# Mutating an antibody Fv against holo-[acyl-carrier-protein] synthase

The target is holo-[acyl-carrier-protein] synthase from Alphaproteobacteria: MCATVIGHGIDLVEIAELQRWVDDPRDPLIPRCFVQAELDEIGKGLDRIERLAGRFAAKEAVLKALGTGFGAGVAFTDVIIHRTHGAPPDVRLFGGAKKAAAERGIVGWKLSISHAGGMAMASALALGSDNQVGSSTT

The starting Fv, with VH and VL each numbered sequentially: VH: EVQLVQSGAEVKKPGSSVKVSCKASGGSLFAYAISWVRQAPGQGLEWMGGIHPLRRAINYAQKFQGRVTITADESTSTAYMELSSLRSEDTAVYYCARDDPDTGHIDIWGQGTLVTVSS VL: NFMLTQPHSVSESPGKTVTISCTRSSGSIEAPYVYWYQQRPGSAPTTVIYRDDERPSGVPDRFSGSIDSSSNSASLTISGLKTEDEADYYCQSVSFSLNTAVFGGGTKLTVL

Computed backbone of the complex, before any changes:
């Protein structure tokens, strides 16, 4: 049994650059990009900025895989990166992102997040069902 | 309290270009979707394109592809819209606007910039 | 790519109810959100409905939004009309495939 790949996105984030954005007093980036549940999972330890960067890269990778650039109707907070203990990161979609995924027939996701060399990277695969476009009965 | 302040009115000849600026006062444009919307005299609102500086994303309406360029300068909190090959039907008020990231609606609008294209 | 079609004008008496339609030409009206903006002469637009049916703070509850999937349309309903409601009203939605915003043609509301 084979899931159809509907889309793929990848993103790289320089951790030092994200730190500068987070520290900018002109714009509170954290609440713009993350919901409280995500912040609770990320925590307040010494690796907080690395975890933020990984989740930010994951959100961008998901948005790229949806085939939507940023624009009206899709927000960063519509993409929630969730970590099940001992499992790969998972994504839940809300609002405009959920509507976009539904329109494209996306039913699942595979995410991977990695850190090295002052960078965070994420890869996102959007997965559809086995039903193909050419077999639609409606 | 954020305000978007646009550059002043311009009178242009057909075939030329115009570049309208949009500066955030009391805030930032960096982490927001910024749209450019125009309104010809007596006509409706027309979305031209938008930019999200943080996401490095730029989208244009198909009607303006090839004629419009939208940029942003993060250090000055200023967005720009340049429209080339101007025609008389490009006479309009040009608005910049910043979204509300929680709701997705276009929330904060600039005062508008009148561009008149006449020979 | 799609269009949002609104009636050019509507009119109604104070205290009555008016409904302004917004019909999407292709793709689903239900899939993306619909937003509604009010514009008075000489002013920039302001939001009266976001996300199909939600009101920003300060917008009276006599403004309501709805979606009708069967007619592929959205509606703005204004009950208890007041003379201050006289304005142009625009619906707005998005194209997910083109990553663009689209406004409807606008409706002039006259309160007689």
């Amino acid at each position: 049994m084979c899931a159809t790949v509907i889309g793929h996105g990848i993103d790289l984030v320089e951790i030092a650059e994200l730190q500068r954005w987070v520290d900018d007093p002109r714009d509170p980036l954290i609440p713009r990009c993350f919901v409280q549940a995500e912040l609770d999972e990320i925590g307040k330890g010494l690796d907080r900025i690395e975890r933020l960067a990984g989740r930010f890269a994951a959100k961008e990778a998901v948005l790229k895989a949806l085939g939507t650039g940023f624009g009206a109707g899709v927000a960063f907070t519509d993409v929630i990166i969730h970590r099940t203990h001992g499992a790969p990161p998972d994504v839940r979609l809300f609002g405009g992102a959920k509507k976009a995924a539904a329109e494209r027939g996306i039913v699942g996701w595979k995410l991977s997040i990695s850190h090295a060399g002052g960078m965070a990277m994420a890869s996102a695969l959007a997965l559809g069902s086995d039903n193909q476009v050419g077999s639609s009965t409606t | 309290e954020v305000q978007l302040v646009q550059s002043g009115a311009e009178v242009k000849k057909p075939g030329s270009s115009v570049k309208v600026s949009c500066k955030a006062s009391g805030g930032s444009l960096f982490a927001y979707a910024i749209s450019w919307v125009r309104q010809a005299p007596g006509q409706g609102l027309e979305w031209m394109g938008g930019i999200h500086p943080l996401r490095r994303a730029i989208n244009y309406a198909q009607k303006f592809q090839g004629r419009v360029t939208i940029t942003a300068d993060e250090s000055t909190s200023t967005a720009y819209m340049e429209l080339s090959s101007l025609r008389s039907e490009d006479t309009a008020v040009y608005y910049c606007a910043r979204d509300d990231p929680d709701t997705g609606h276009i929330d904060i609008w600039g005062q508008g910039t009148l561009v008149t294209v006449s020979s | 790519n799609f269009m949002l079609t609104q009636p050019h004008s509507v009119s109604e008496s104070p205290g009555k109810t008016v409904t302004i339609s917004c019909t999407r030409s292709s793709g689903s009206i239900e899939a993306p959100y619909v937003y509604w903006y009010q514009q008075r002469p000489g002013s920039a637009p302001t939001t009266v409905i976001y996300r199909d049916d939600e009101r920003p703070s300060g917008v009276p509850d006599r403004f309501s939004g709805s979606i009708d999937s069967s007619s592929n349309s959205a509606s703005l309903t204004i009950s208890g009309l007041k003379t201050e409601d006289e304005a142009d009203y625009y619906c707005q939605s998005v194209s997910f495939s083109l990553n663009t915003a689209v406004f409807g043609g606008g409706t002039k509301l006259t309160v007689l």

All structures and binding effects here are computed predictions that have yet to be tested by experiment.

1. The first variant carries VL Y35H, at a CDR-L1 tyrosine that only grazes target G73. The mutation is expected to reduce affinity, so the starting design stays. Histidine makes no lasting contact, and nearby VL Y33 loses its packing against target G95 and G96, which suggests an indirect cost.

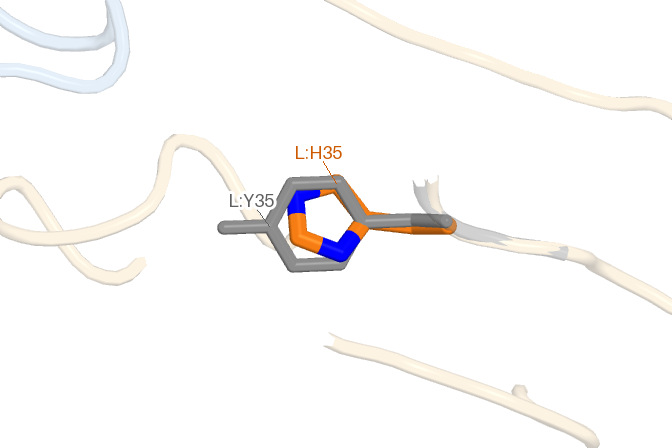
VL Y35H with the old binder overlaid on the new pose, old side chain gray and new orange; target residues, blue elsewhere, are too distant to draw. In every panel, a dashed line is a polar contact in that particular model; only those that persist from model to model count as bonds in the text.

2. VH Y32R replaces a CDR-H1 tyrosine that lies against target R32 and hydrogen-bonds to it. Expected affinity hardly moves, and tyrosine stays. The arginine forms a salt bridge with target D27 but sits close to target R32, so attraction and repulsion probably cancel.

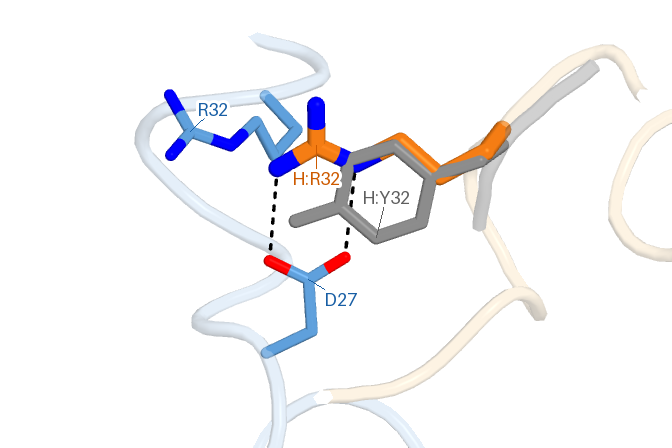
VH Y32R with target D27 and R32.

3. In CDR-H2, VH H52Y changes a histidine resting on target F70. This is expected to enhance affinity and becomes the best design so far. Tyrosine keeps the same partner, and its larger ring may cover the phenylalanine better.

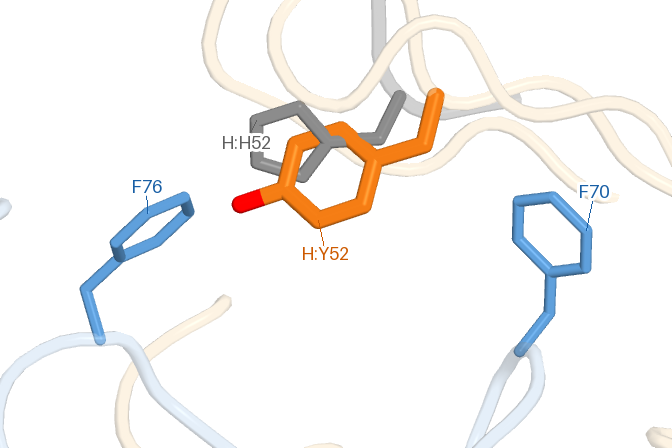
VH H52Y with target F70 and F76.

4. VH D99T alters a CDR-H3 aspartate that just brushes target G71. Reduced affinity is expected, and the mutation is dropped. Threonine finds no steady partner, and despite gains elsewhere, VH Y32 loses its hold on target R32. The aspartate may help organize the binder around that positive charge.

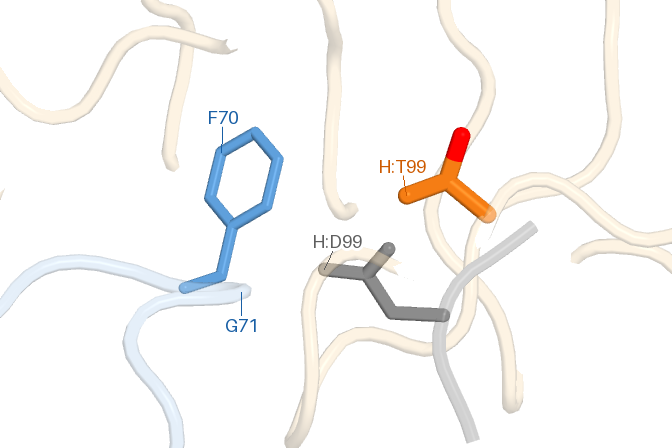
VH D99T with target F70 and G71.

5. VL Y35G removes the side chain skimming target G71, A72 and G73. Affinity is expected to stay about the same, so tyrosine is retained. Glycine makes no stable contact, while VH D102 gains a salt bridge to target R32. The ring seems dispensable, so its loss alone does not explain the histidine result.

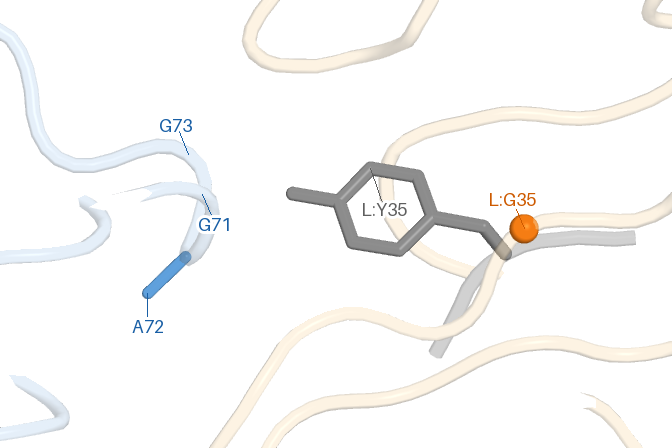
VL Y35G with target G71, A72 and G73.

6. VH R55K changes a CDR-H2 arginine that salt-bridges target E60 and packs against target L63 and F76. The swap is expected to reduce affinity and is rejected. Lysine still touches E60 but loses the bridge and both hydrophobic contacts, suggesting that arginine's reach and shape matter beyond its charge.

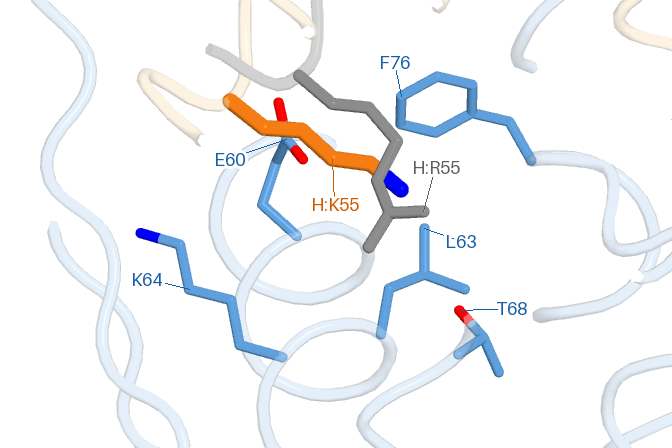
VH R55K with target E60, L63, K64, T68 and F76.

7. VL P32S replaces a CDR-L1 proline in glancing contact with target K99. With enhanced affinity expected, it is carried forward. Serine touches K99 just as lightly, but VH R55 gains hydrogen bonds to target T68 and the G69 backbone, and VH N59 to the target F70 backbone. The Fv may be settling differently on the surface.

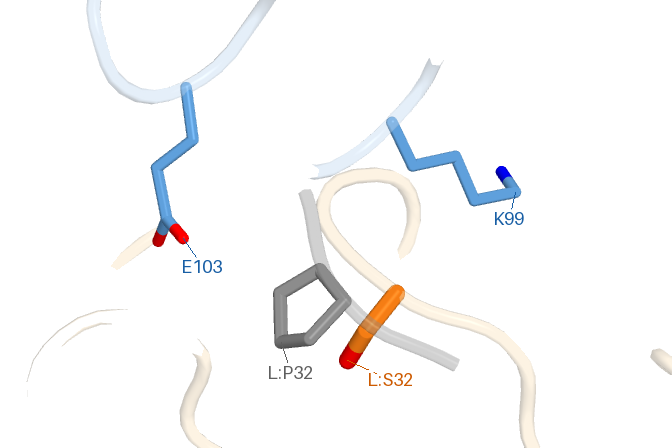
VL P32S with target K99 and E103.

8. Next, VH Y52M/L54Y is combined with VL Y33D/V94W. VH Y52 contacts target F70 and G71, and VH L54 sits among target W21, L29, F56 and F76. VL Y33 meets target G95 and K99, and VL V94 meets target A72. The set is expected to reduce affinity sharply and is discarded. No reliable binding pose emerges. Disturbing several packed positions is a plausible cause, but none can be singled out.

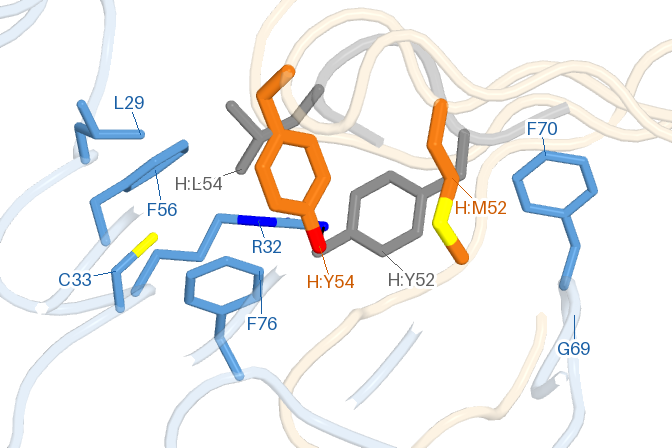
VH Y52M/L54Y with target residues including L29, F56, F70 and F76.

9. VL S32R/F96L/N99R/T100H falls mostly in CDR-L3. VL F96 lies against target V74, G96, K99 and A100, and VL N99 hydrogen-bonds to the target backbone at G67 and G69. VL S32 grazes target K99, and VL T100 has no steady partner. These mutations are expected to reduce affinity, and none is kept. VL L96 shifts to target T68, E103 and R104, VL R99 keeps only the G67 bond, and VL R32 reaches target E103. Losing the aromatic packing may contribute.

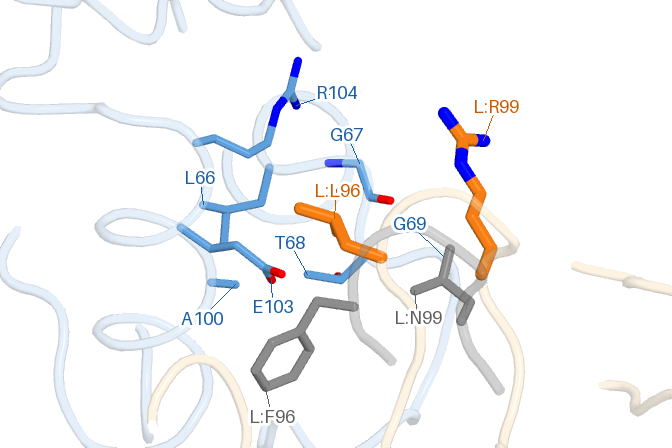
VL F96L/N99R with target residues including G67, T68, E103 and R104.

10. VH D100S/P101D comes with VL E54K/N99G. Of the old residues, only VH P101, against target R32, and VL N99, along target G67 to G69, make steady contact. The expected result is reduced affinity, so the set is dropped. VH S100 gains a backbone hydrogen bond with target R32, but VH D101 and VL G99 touch the target only lightly, and VH R55 loses its bonds to target T68 and G69. The responsible mutation is unclear.

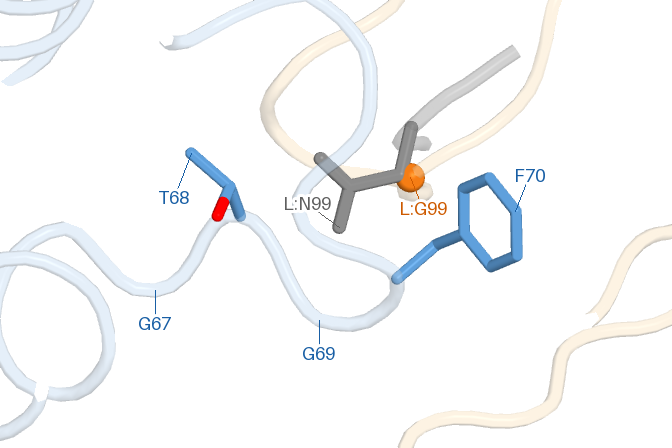
VL N99G with target G67, T68, G69 and F70.

11. VH D100S is now made alone, at an aspartate with no persistent target contact. No appreciable change in affinity is expected, and the best design so far stands. Serine also lacks a partner, suggesting a tolerant position.

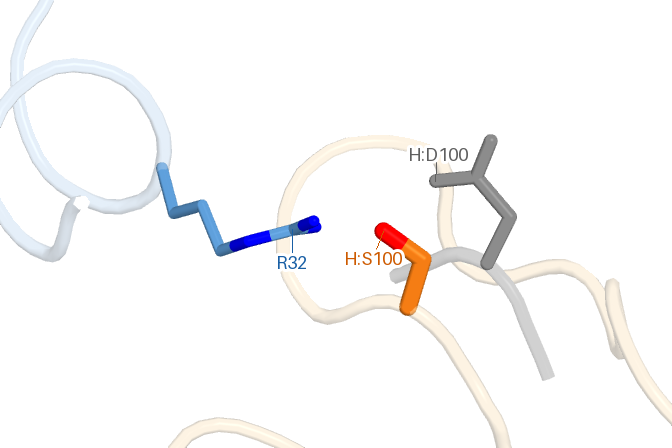
VH D100S with target R32.

12. VH A33V/S35P/G50Y is paired with VL S32R. VH A33 packs against target F70, which VH S35 and G50 brush, while VL S32 grazes target K99. A large reduction in affinity is expected, and the variant is discarded. The complex cannot be modelled reliably. Added bulk could crowd F70, or proline could distort the strand, but these effects are not separated.

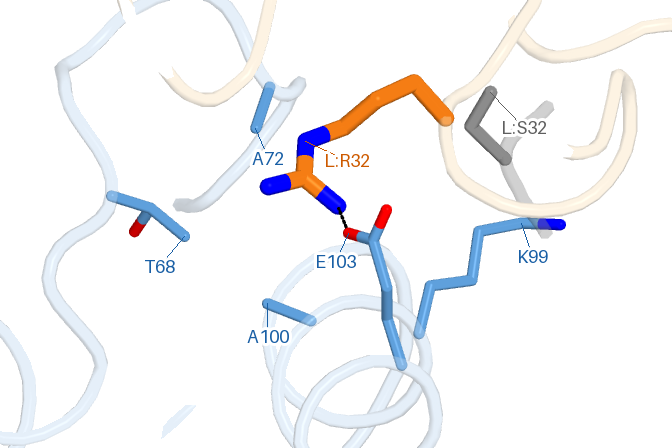
VL S32R with target residues including K99, A100 and E103.

13. VH D100S/H105Y comes with VL V34I/N99G. Among these positions only VL N99 engages the target steadily, along G67 to G69. The combination is expected to enhance affinity, and all four mutations are carried forward. VH Y105 now lies on target A72 and G73, whose small size should let a ring approach closely. VH S100 and VL I34 make no lasting contact, and VL G99 gives up the asparagine's hydrogen bonds. Elsewhere, VH Y52 reaches target F76 and VL F96 reaches target T68. New packing may outweigh lost hydrogen bonds, though no single mutation can take the credit.

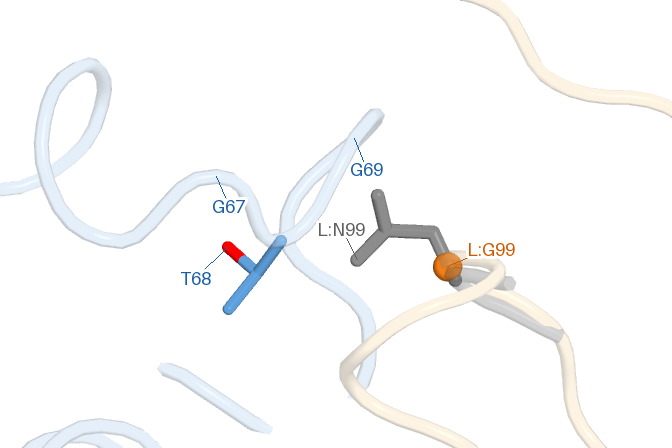
VL N99G with target G67, T68 and G69.

14. VL S32G trims the serine that lightly touches target K99. This is expected to reduce affinity, so serine stays. The contacts are essentially unchanged and do not explain the result, although glycine might loosen the loop.

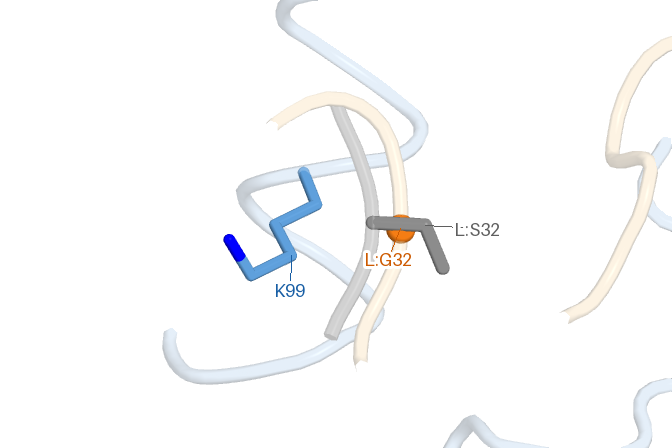
VL S32G with target K99.

15. VH R55L replaces the arginine that bridges to target E60, packs against target L63 and F76, and now hydrogen-bonds to the target F70 backbone. Leucine is expected to reduce affinity and is not adopted. It rests against target E60, L63 and K64 but can make neither polar interaction, so packing alone seems insufficient.

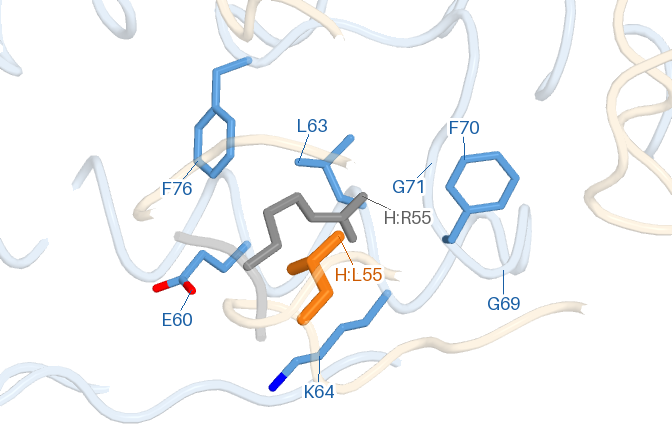
VH R55L with target residues including E60, L63, K64 and F70.

16. VL F96D changes the phenylalanine lying across target T68, V74, G96, K99 and A100. Expected affinity is greatly reduced, and phenylalanine stays. Aspartate loses all that packing and merely grazes target G67. A short, charged side chain probably cannot replace a broad nonpolar face, even with a target lysine nearby.

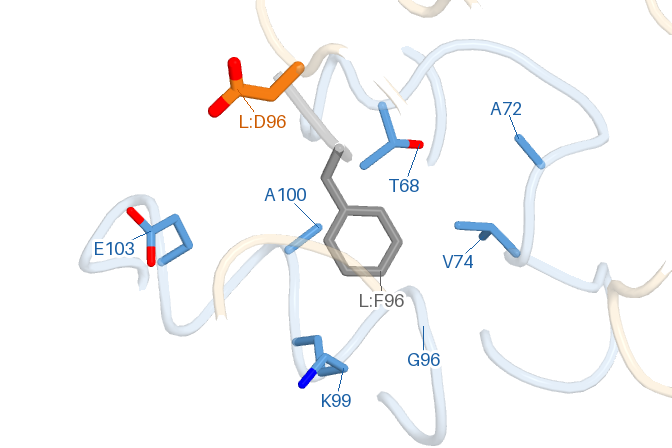
VL F96D with target residues including T68, V74, K99 and A100.

17. VH G50E/R55K/P101E is combined with VL G99F. VH R55 holds target E60, L63, F70 and F76. The others make only light contact: VH G50 with target F70, VH P101 with target R32, and VL G99 with target T68, F70 and A72. The set is expected to reduce affinity substantially and is rejected. VH E50 and VL F99 both pack against target F70, VH E101 remains peripheral, and VH K55 lacks the E60 salt bridge. That loss and a carboxylate against F70 are plausible costs, though neither is isolated here.

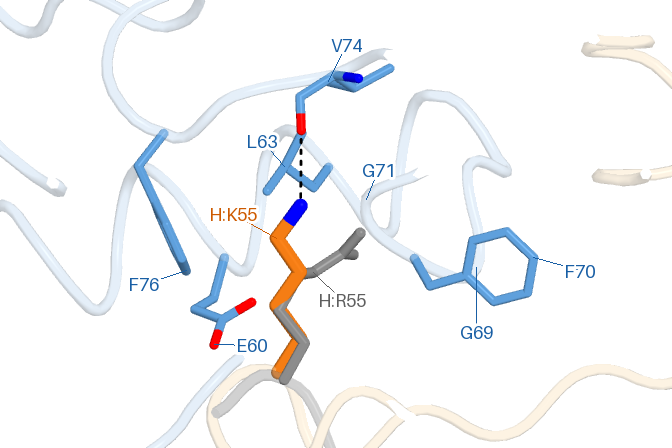
VH R55K with target residues including E60, L63, F70, V74 and F76.

The best design overall is variant 13, which carries VH H52Y/D100S/H105Y and VL P32S/V34I/N99G. Together these mutations are expected to enhance affinity greatly over the starting Fv, and the interface is predicted with confidence.

Its sequence: VH: EVQLVQSGAEVKKPGSSVKVSCKASGGSLFAYAISWVRQAPGQGLEWMGGIYPLRRAINYAQKFQGRVTITADESTSTAYMELSSLRSEDTAVYYCARDSPDTGYIDIWGQGTLVTVSS VL: NFMLTQPHSVSESPGKTVTISCTRSSGSIEASYIYWYQQRPGSAPTTVIYRDDERPSGVPDRFSGSIDSSSNSASLTISGLKTEDEADYYCQSVSFSLGTAVFGGGTKLTVL

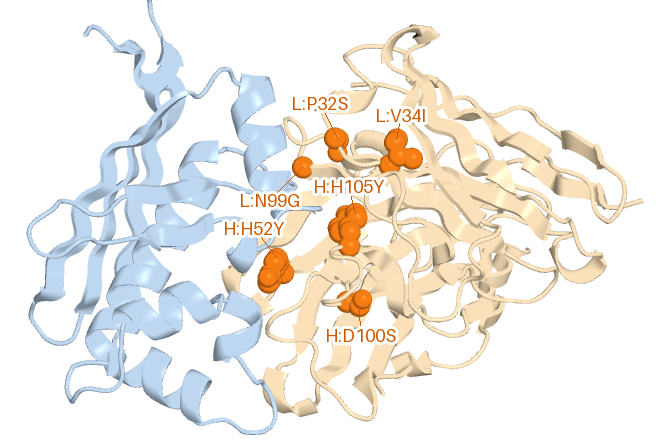
The final complex, with the target pale blue, the binder pale orange and side chains that differ from the start as orange spheres.

For this target, the predictions favor a largely hydrophobic cradle around target F70, formed by VH A33, W47, Y52, A57 and N59, with tyrosine preferred to histidine at VH 52. Beside it, VH L54 covers target W21, L29, F56 and F76. The clearest preferences are for arginine at VH 55, which combines packing with a salt bridge to target E60, and phenylalanine at VL 96, spanning the target surface around V74 and A100.

Around these, the models favor aspartate at VH 99, which salt-bridges target R32 in the final complex, and serine over proline or glycine at VL 32. Tyrosine at VH 105 and glycine at VL 99 are supported only as part of a combination. The predictions argue against lysine or leucine at VH 55, aspartate at VL 96, histidine at VL 35, and combinations that bring bulk or charge into the small positions lining target F70.